Biochemist: The target is a helix-turn-helix transcriptional regulator from Frankiaceae, and the sequence shown may be only one domain of it. Residues are numbered sequentially along each chain.
Target sequence: MTGVTGRLLSLGDVAALLVETSPTGTISRQTADAITRRKGFPDPVTRTAAGRLWDEEQVRAWIAEHRRPPEAPPDTGPLR
Starting antibody Fv, heavy chain (HC) and light chain (LC): VH: QVQLQQSGPELVRPGASVKMSCKASGYFFTFYIMHWVKQRPGQALEWIGMIRVGSGRVTLNQKFRGKATLNVDKSSNTAYMQLSSLTSEDSAVYYCARSVFAFDYWGQGTTLTVSS VL: DIQMTQSPASLSASVGETVTITCRASENIGDNLTWYQQKQGKSPQLLVYNADNLFEGVPSRFSGSGSGTQFSLKINSLQPEDFGGYFCQHDESLPITFGGGTKLEVK

Co-folded model of the target and the binder:
């Protein structure tokens, strides 16, 4: 079921994609960890000694579905 | 492996403009945000602004509006900053740095000297 | 804008000593505090992010602590390569601002 369809992403790469809506251009490590462990976030396609790796297209699909906010002001959410 | 290679030193006259570059390698350039930072001796570093490489969207420190212009060329993995209307106050070392959790990788700096 | 105030501005110490550098924010920044090392003539290098997360490859003798407005960087058992500049940064809001720095010199 989970063919790799794109590049393999580290937690840092996933966090970089998540930061698009951050007003400061940064995201806390704690927030990124929490998001990647939510039910419904794509499972890692593999786990290495260096950490979890995700499929790029699965992560981007999740982001498109869950992080398309309306016209929210900058700095509106406590989550960064 | 992640590397940000900045362009060489610049010596320019007051009133001119300068464009400096920051070439990225070793990571997915379009995923990350690139920041620019000014360092003058004896002063705290100053954040100039950032560009979201994927979208090209720029956010500047209000202090640098009208002074700095940020751009990227995705095909060459290169970020650019142009500084206009140069004065002696613009003499500094300028860094590019990428961010996720913090500014984890920095370029080596470009020294700009504005001299009459 | 949030001001970051570092102390001390300058610190002398010997190899083997333990030192602590502090950073104070003018407003609550939660844990949105980063520490960098900058040796003379070099670019900054990330040490600690989000107040207490050690960046990959940084020796475990470095540690960060604090939250809110008061933060510390501790260096246990100083090594010769630890002498140089240190500064903090916040990313709670824009503009991002930096502390004025601490120069750590060999005694």
């Amino acid at each position: 079921m989970t063919g790799v369809t794109g590049r393999l992403l580290s937690l840092g790469d996933v966090a970089a994609l998540l930061v698009e809506t951050s007003p400061t251009g940064t995201i806390s490590r704690q927030t990124a960890d929490a998001i990647t462990r939510r039910k419904g976030f794509p499972d890692p396609v593999t786990r290495t000694a260096a950490g979890r790796l995700w499929d790029e297209e699965q992560v981007r699909a999740w982001i498109a579905e869950h992080r398309r906010p309306p016209e929210a002001p900058p700095d509106t959410g406590p989550l960064r | 492996q992640v590397q940000l290679q900045q362009s060489g030193p610049e010596l320019v006259r007051p009133g001119a403009s300068v464009k400096m570059s920051c070439k990225a390698s070793g990571y997915f350039f379009t995923f990350y945000i690139m920041h620019w930072v000014k360092q003058r001796p004896g002063q705290a570093l100053e954040w100039i602004g950032m560009i979201r490489v994927g979208s090209g969207r720029v956010t500047l420190n209000q202090k640098f509006r009208g002074k700095a212009t940020l751009n990227v060329d995705k095909s060459s993995n290169t970020a650019y900053m142009q500084l206009s209307s140069l004065t002696s106050e613009d003499s500094a070392v300028y860094y590019c740095a990428r961010s996720v959790f913090a500014f984890d990788y920095w370029g080596q700096g470009t020294t700009l000297t504005v001299s009459s | 804008d949030i001001q970051m105030t570092q102390s001390p501005a300058s610190l002398s110490a010997s190899v083997g000593e333990t030192v602590t550098i502090t950073c104070r924010a003018s407003e609550n920044i939660g844990d949105n505090l980063t520490w960098y090392q900058q040796k003379q003539g070099k670019s900054p290098q990330l040490l600690v992010y989000n107040a207490d997360n050690l960046f990959e490859g940084v020796p475990s003798r470095f540690s960060g602590s604090g939250s809110g407005t008061q933060f510390s960087l501790k260096i246990n058992s100083l090594q010769p390569e630890d002498f140089g500049g240190y500064f903090c940064q916040h990313d709670e809001s824009l503009p991002i601002t930096f502390g004025g720095g601490t120069k750590l010199e060999v005694k």
Every structure and every outcome we discuss is computed, and no experiment has tested any of them. The first edit is HC R52E, in CDR-H2. Arg52 hydrogen-bonds through its side chain to the backbone of the target's Val19, Glu20 and Ser22, and also lies against Glu20. What happens when its charge is reversed?

Structural biologist: The mutant ranks much lower than the starting design, which stays as the working design. The model finds no pose it trusts, so no new contacts can be read. A likely reason is charge: Glu52 would bring a negative side chain up to the target's negative Glu20, where Arg52 offered a positive one.

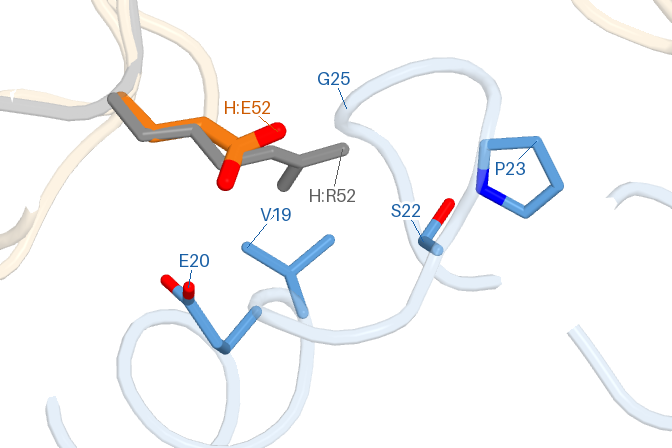
HC R52E, with the old side chain in gray, the new one in orange and the target's Val19, Glu20, Ser22, Pro23 and Gly25 in blue, the mutant laid onto the earlier design's pose. Here and below, any dashes link polar atoms that lie close in one sampled model; some don't hold up in repeat predictions, and the text doesn't count them.

Biochemist: Next is LC I96Y, in CDR-L3. Ile96 makes only slight contact with the target's Thr24. What does a larger aromatic residue with a hydroxyl group do there?

Structural biologist: This edit is predicted to improve binding, so it is carried forward. The side chain of Tyr96 now hydrogen-bonds to the backbone of the target's Thr24, while HC Met50 loses its contact with that same residue. The gain probably reflects a polar group that isoleucine lacks.

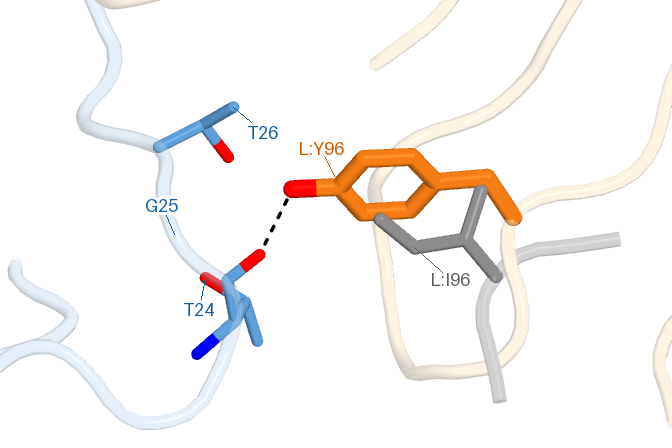
LC I96Y beside the target's Thr24, Gly25 and Thr26.

Biochemist: On to CDR-H3 and HC V100I. Val100 nestles against the target's Ala15 and Ala16, and its backbone shares a hydrogen bond with the backbone of Ile27. Isoleucine is just one carbon larger. Does that matter?

Structural biologist: The modelled interface deteriorates, and the working design stands. Ile100 keeps the backbone hydrogen bond and the contact with Ala15 but loses the one with Ala16. The extra bulk may be slightly too much for this spot.

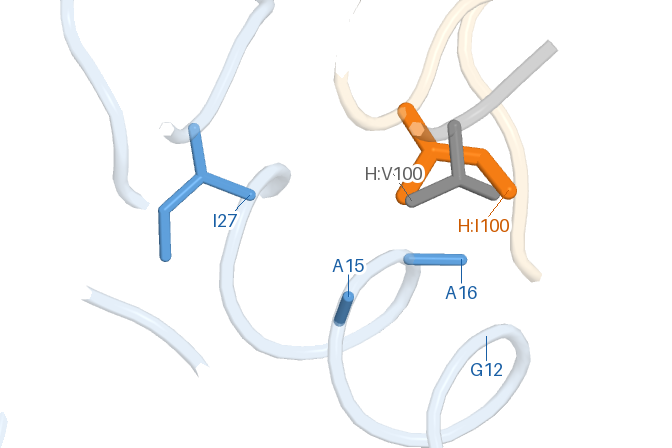
HC V100I near the target's Gly12, Ala15, Ala16 and Ile27.

Biochemist: Back to CDR-H2 for HC R52Q. In the working design, Arg52 hydrogen-bonds to the backbone of the target's Glu20 and Ser22 and rests against Glu20. Glutamine can still hydrogen-bond, but it is shorter and uncharged. Is that enough?

Structural biologist: Predicted affinity falls sharply, and the edit is dropped. Again the model commits to no pose, so there are no replacement contacts to describe. Hydrogen-bonding ability alone seems insufficient here; the missing positive charge, the shorter reach or both could be to blame.

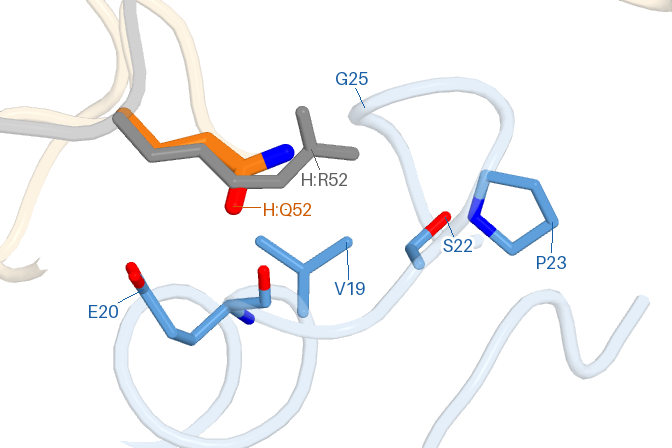
HC R52Q, laid onto the earlier design's pose, with the target's Val19, Glu20, Ser22, Pro23 and Gly25.

Biochemist: Now the light chain, with N50I in CDR-L2. Asn50 sits against the target's Ser28, and its side chain hydrogen-bonds to the backbone of Arg29. What does a greasy, branched side chain do in its place?

Structural biologist: It is computed to be strongly unfavorable, and the working design is unchanged. The binding pose becomes too uncertain to interpret. Isoleucine's side chain cannot form the hydrogen bond that asparagine makes, which is the simplest explanation.

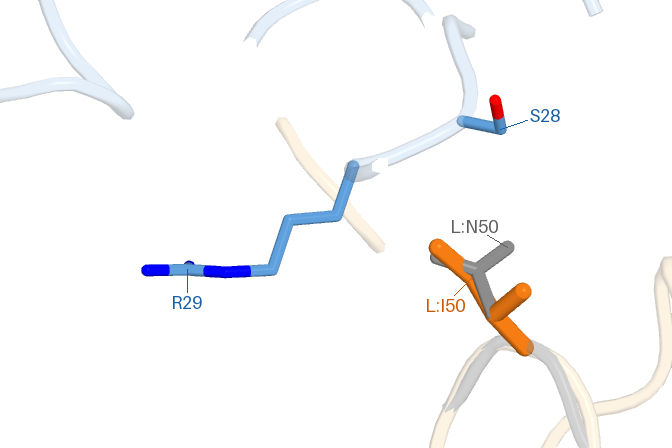
LC N50I, laid onto the earlier design's pose, with the target's Ser28 and Arg29.

Biochemist: HC Val100 comes up again, this time as V100F. The valine still touches the target's Ala15 and Ala16 and keeps its backbone-to-backbone hydrogen bond with Ile27. Could an aromatic ring find more surface?

Structural biologist: No; the mutant ranks far below the working design, which is kept. Phe100 merely grazes the target's Gly12 and Ile27, having lost both alanines and the backbone hydrogen bond. The ring is probably too big for the space valine fills.

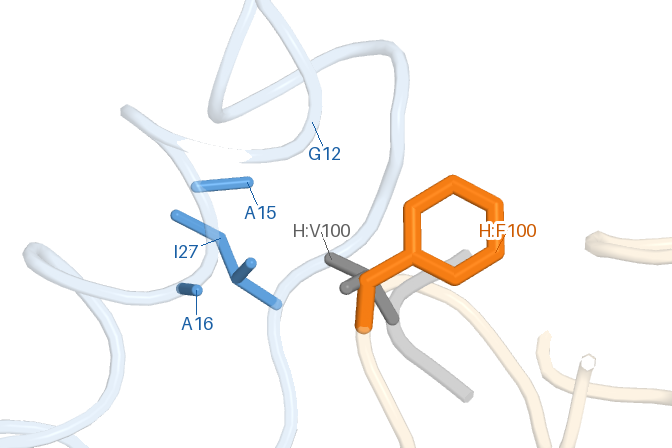
HC V100F near the target's Gly12, Ala15, Ala16 and Ile27.

Biochemist: Next is LC S93L, in CDR-L3. Ser93 has only a marginal contact with the target's Thr24. Does a larger, nonpolar side chain make more of the position?

Structural biologist: The edit is predicted to impair binding severely, so it goes no further. Leu93 has no lasting contact with the target. Losing so slight a contact hardly accounts for so large a drop, and the contacts offer no better explanation.

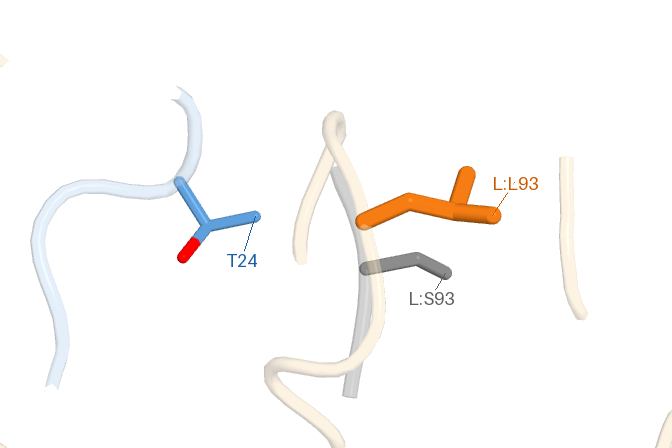
LC S93L near the target's Thr24.

Biochemist: HC F103L is a different case. Phe103 lies in CDR-H3 but has no steady contact with the target. Can trading its ring for a smaller nonpolar side chain register at all?

Structural biologist: It does: the mutant ranks higher and becomes the working design. Leu103 does not touch the target either, but HC Met50 regains its contact with the target's Thr24. Any benefit must be indirect, and the contacts don't show how it arises.

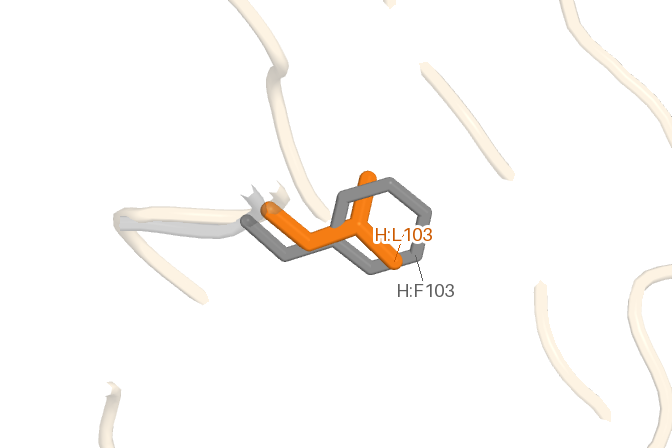
HC F103L, with no target residue close enough to be drawn.

Biochemist: Now LC N53D, in CDR-L2. Asn53 lightly brushes the target's Arg29. Does placing a negative charge near that arginine pay off?

Structural biologist: Predicted affinity is essentially unchanged, so the edit is not adopted. Asp53 brushes Arg29 just as lightly as Asn53 did. Opposite charges attract, but the contact is probably too slight for that to count for much.

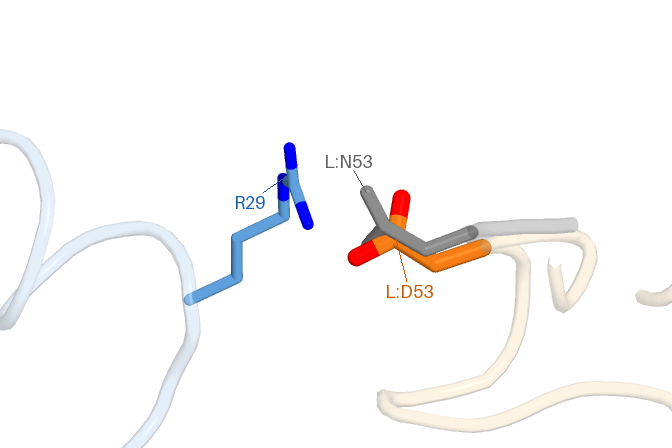
LC N53D beside the target's Arg29.

Biochemist: Another edit at HC Arg52 is R52N. The arginine's side chain is hydrogen-bonded to the backbone of the target's Val19, Glu20 and Ser22, and it lies along Glu20. How does a short, neutral, polar residue compare?

Structural biologist: It is computed to be far less favorable, and the working design remains in place. Here too, no reliable pose emerges. Asparagine is polar but lacks arginine's length and charge, and the results for glutamate and glutamine fit the same reading.

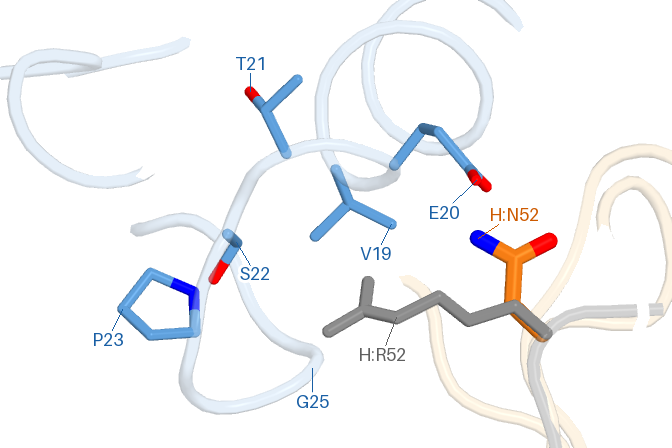
HC R52N, laid onto the earlier design's pose, with the target's Val19, Glu20, Thr21, Ser22, Pro23 and Gly25.

Biochemist: And HC V100W? Val100 still has its contacts with the target's Ala15 and Ala16 and its backbone hydrogen bond with Ile27. Tryptophan would be the largest side chain tried there.

Structural biologist: The modelled interface deteriorates badly, and the edit is set aside. The prediction gives no dependable placement, so individual contacts can't be trusted. Size is again the likely problem: isoleucine, phenylalanine and tryptophan are all larger than valine, and all rank lower.

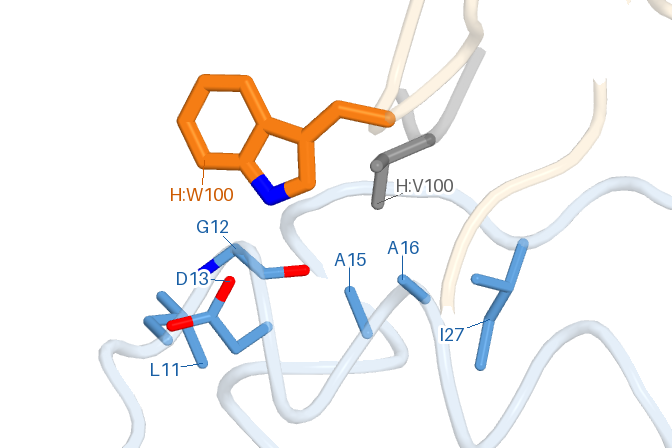
HC V100W near the target's Leu11, Gly12, Asp13, Ala15, Ala16 and Ile27.

Biochemist: Turn to CDR-H1 and HC F31Y. Phe31 is in contact with the target's Arg7, Leu9, Asp13, Leu17 and Glu56. Tyrosine keeps the ring and adds a hydroxyl. Is that a small change here?

Structural biologist: Not according to the model: the mutant ranks much lower, and Phe31 stays. The whole binding pose shifts, leaving Tyr31 against the target's Leu18 and hydrogen-bonded to Arg67. The added polar group may suit the original site poorly, since Leu9 and Leu17 are nonpolar, though the shift makes that reading tentative.

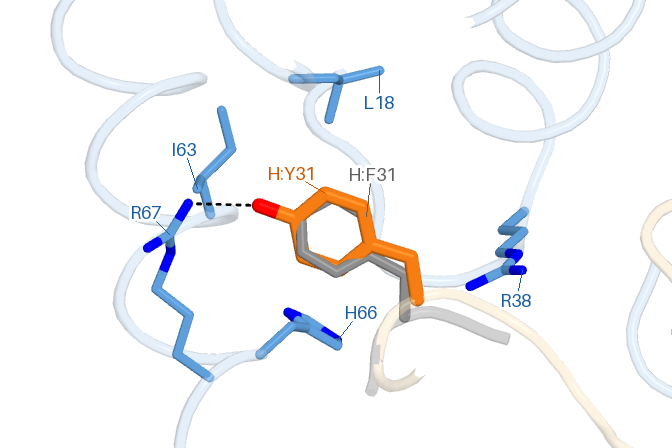
HC F31Y, with the old binder laid onto the new pose, and the target's Leu18, Arg38, Ile63, His66 and Arg67.

Biochemist: HC R57H is also in CDR-H2. Arg57 just reaches the target's Glu20. What if histidine, which is smaller and less strongly basic, takes over?

Structural biologist: The ranking scarcely moves, so the working design is retained. His57 has no steady contact with the target. Arg57 had little contact to lose, which probably explains the small effect.

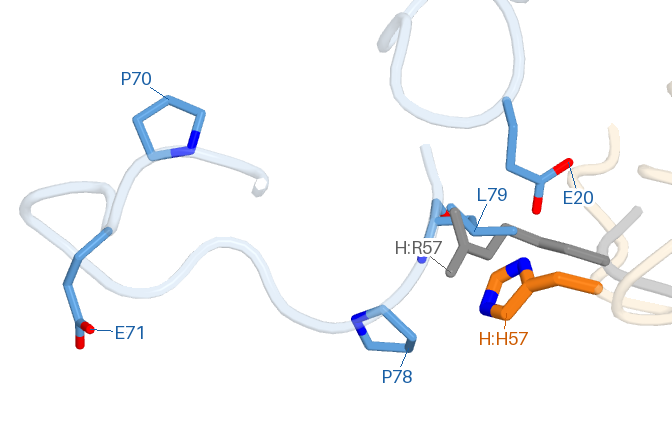
HC R57H near the target's Glu20, Pro70, Glu71, Pro78 and Leu79.

Biochemist: We return to LC Asn50 with N50V. Asn50 touches the target's Ser28 and hydrogen-bonds through its side chain to the backbone of Arg29. Valine is smaller than the isoleucine tried before. Does that help separate size from polarity?

Structural biologist: To a degree. Predicted affinity again falls steeply, and asparagine is kept. Val50 has only faint contact with the target's Ser28 and Arg29, and the hydrogen bond is gone. Since two nonpolar residues of different size both do badly, lost polarity is the likelier cause.

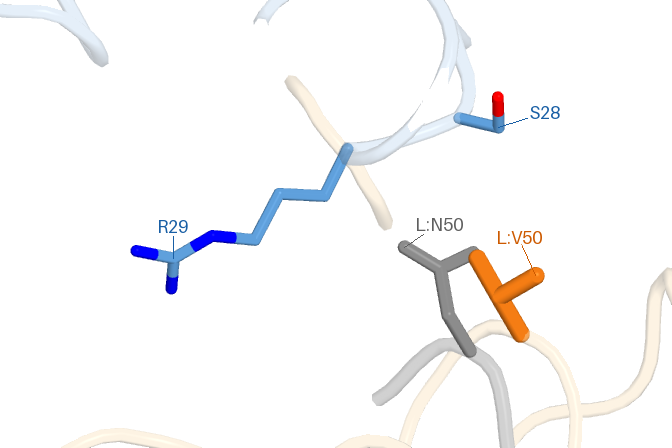
LC N50V beside the target's Ser28 and Arg29.

Biochemist: Next comes HC I33P, in CDR-H1. Ile33 sits against the target's Val19 and Gly25. How does the model take a proline there?

Structural biologist: The edit is computed to be favorable and enters the working design. Pro33 keeps Val19 but gives up Gly25. Nearby, the side chain of HC Tyr32 gains a hydrogen bond to the backbone of the target's Gly12, while HC Met50 loses Thr24 and HC Ser55 loses a hydrogen bond to Glu20. With gains and losses mixed, the contacts don't settle why it ranks higher.

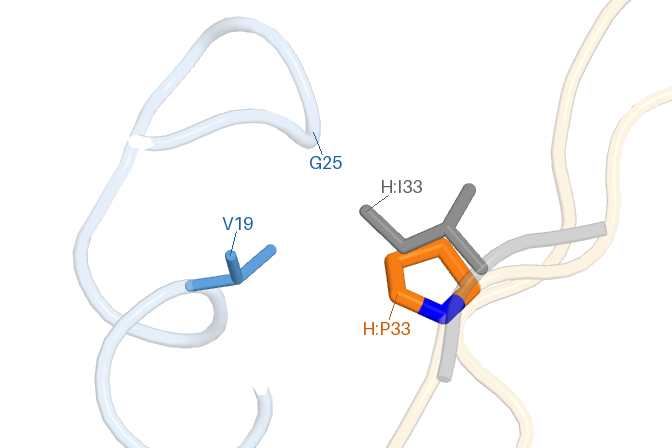
HC I33P beside the target's Val19 and Gly25.

Biochemist: And HC F101Y, in CDR-H3? Phe101 reaches the target's Ala15, Ile27, Ser28, Arg29 and Ala32. Does a hydroxyl on that ring change anything?

Structural biologist: Very little; the mutant ranks about level with the working design and does not replace it. Tyr101 keeps every one of those contacts except Ala32, and HC Ser55 regains its hydrogen bond to Glu20. Tyrosine preserves the aromatic ring, which probably explains why so little changes.

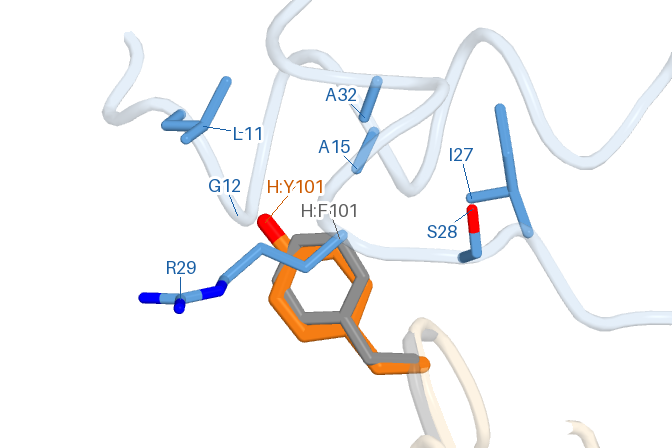
HC F101Y near the target's Leu11, Gly12, Ala15, Ile27, Ser28, Arg29 and Ala32.

Biochemist: So which design comes out on top?

Structural biologist: The one carrying LC I96Y, HC F103L and HC I33P. It ranks far higher than the starting design, and its modelled interface is a confident one.
Final design, HC and LC: VH: QVQLQQSGPELVRPGASVKMSCKASGYFFTFYPMHWVKQRPGQALEWIGMIRVGSGRVTLNQKFRGKATLNVDKSSNTAYMQLSSLTSEDSAVYYCARSVFALDYWGQGTTLTVSS VL: DIQMTQSPASLSASVGETVTITCRASENIGDNLTWYQQKQGKSPQLLVYNADNLFEGVPSRFSGSGSGTQFSLKINSLQPEDFGGYFCQHDESLPYTFGGGTKLEVK

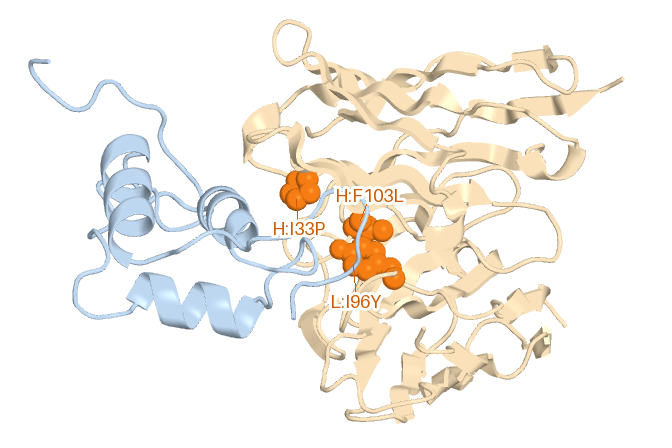
The whole final complex, with the target in pale blue, the binder in pale orange and the side chains that differ from the start as orange spheres.

Biochemist: What, then, does this target want from a binder?

Structural biologist: The predictions favor a long, positively charged arginine at HC 52, beside the target's Glu20 and the backbone around it; glutamate, glutamine and asparagine all fail there in the model. HC 100 favors a small nonpolar side chain against Ala15 and Ala16, so valine is preferred and anything bulkier is best avoided. LC 50 favors asparagine, whose side chain can hydrogen-bond to the backbone of Arg29, over nonpolar isoleucine or valine.

At HC 31, phenylalanine is favored over tyrosine, although the shifted pose clouds the reason. HC 101 needs an aromatic residue as far as we can tell, but only phenylalanine and tyrosine have been compared. At LC 96, tyrosine is favored for its hydrogen bond to the backbone of Thr24. Proline at HC 33 and leucine at HC 103 are also favored, with less clear reasons, and leucine at LC 93 is one to avoid. LC 53 and HC 57 touch the target only lightly, and the single edit tried at each matters little.

HC Phe28, Tyr32, Met50 and Ser99 and LC Tyr49, Asp91 and Leu94 also contact the target in the final model. None of them has been varied, so their importance is still an open question.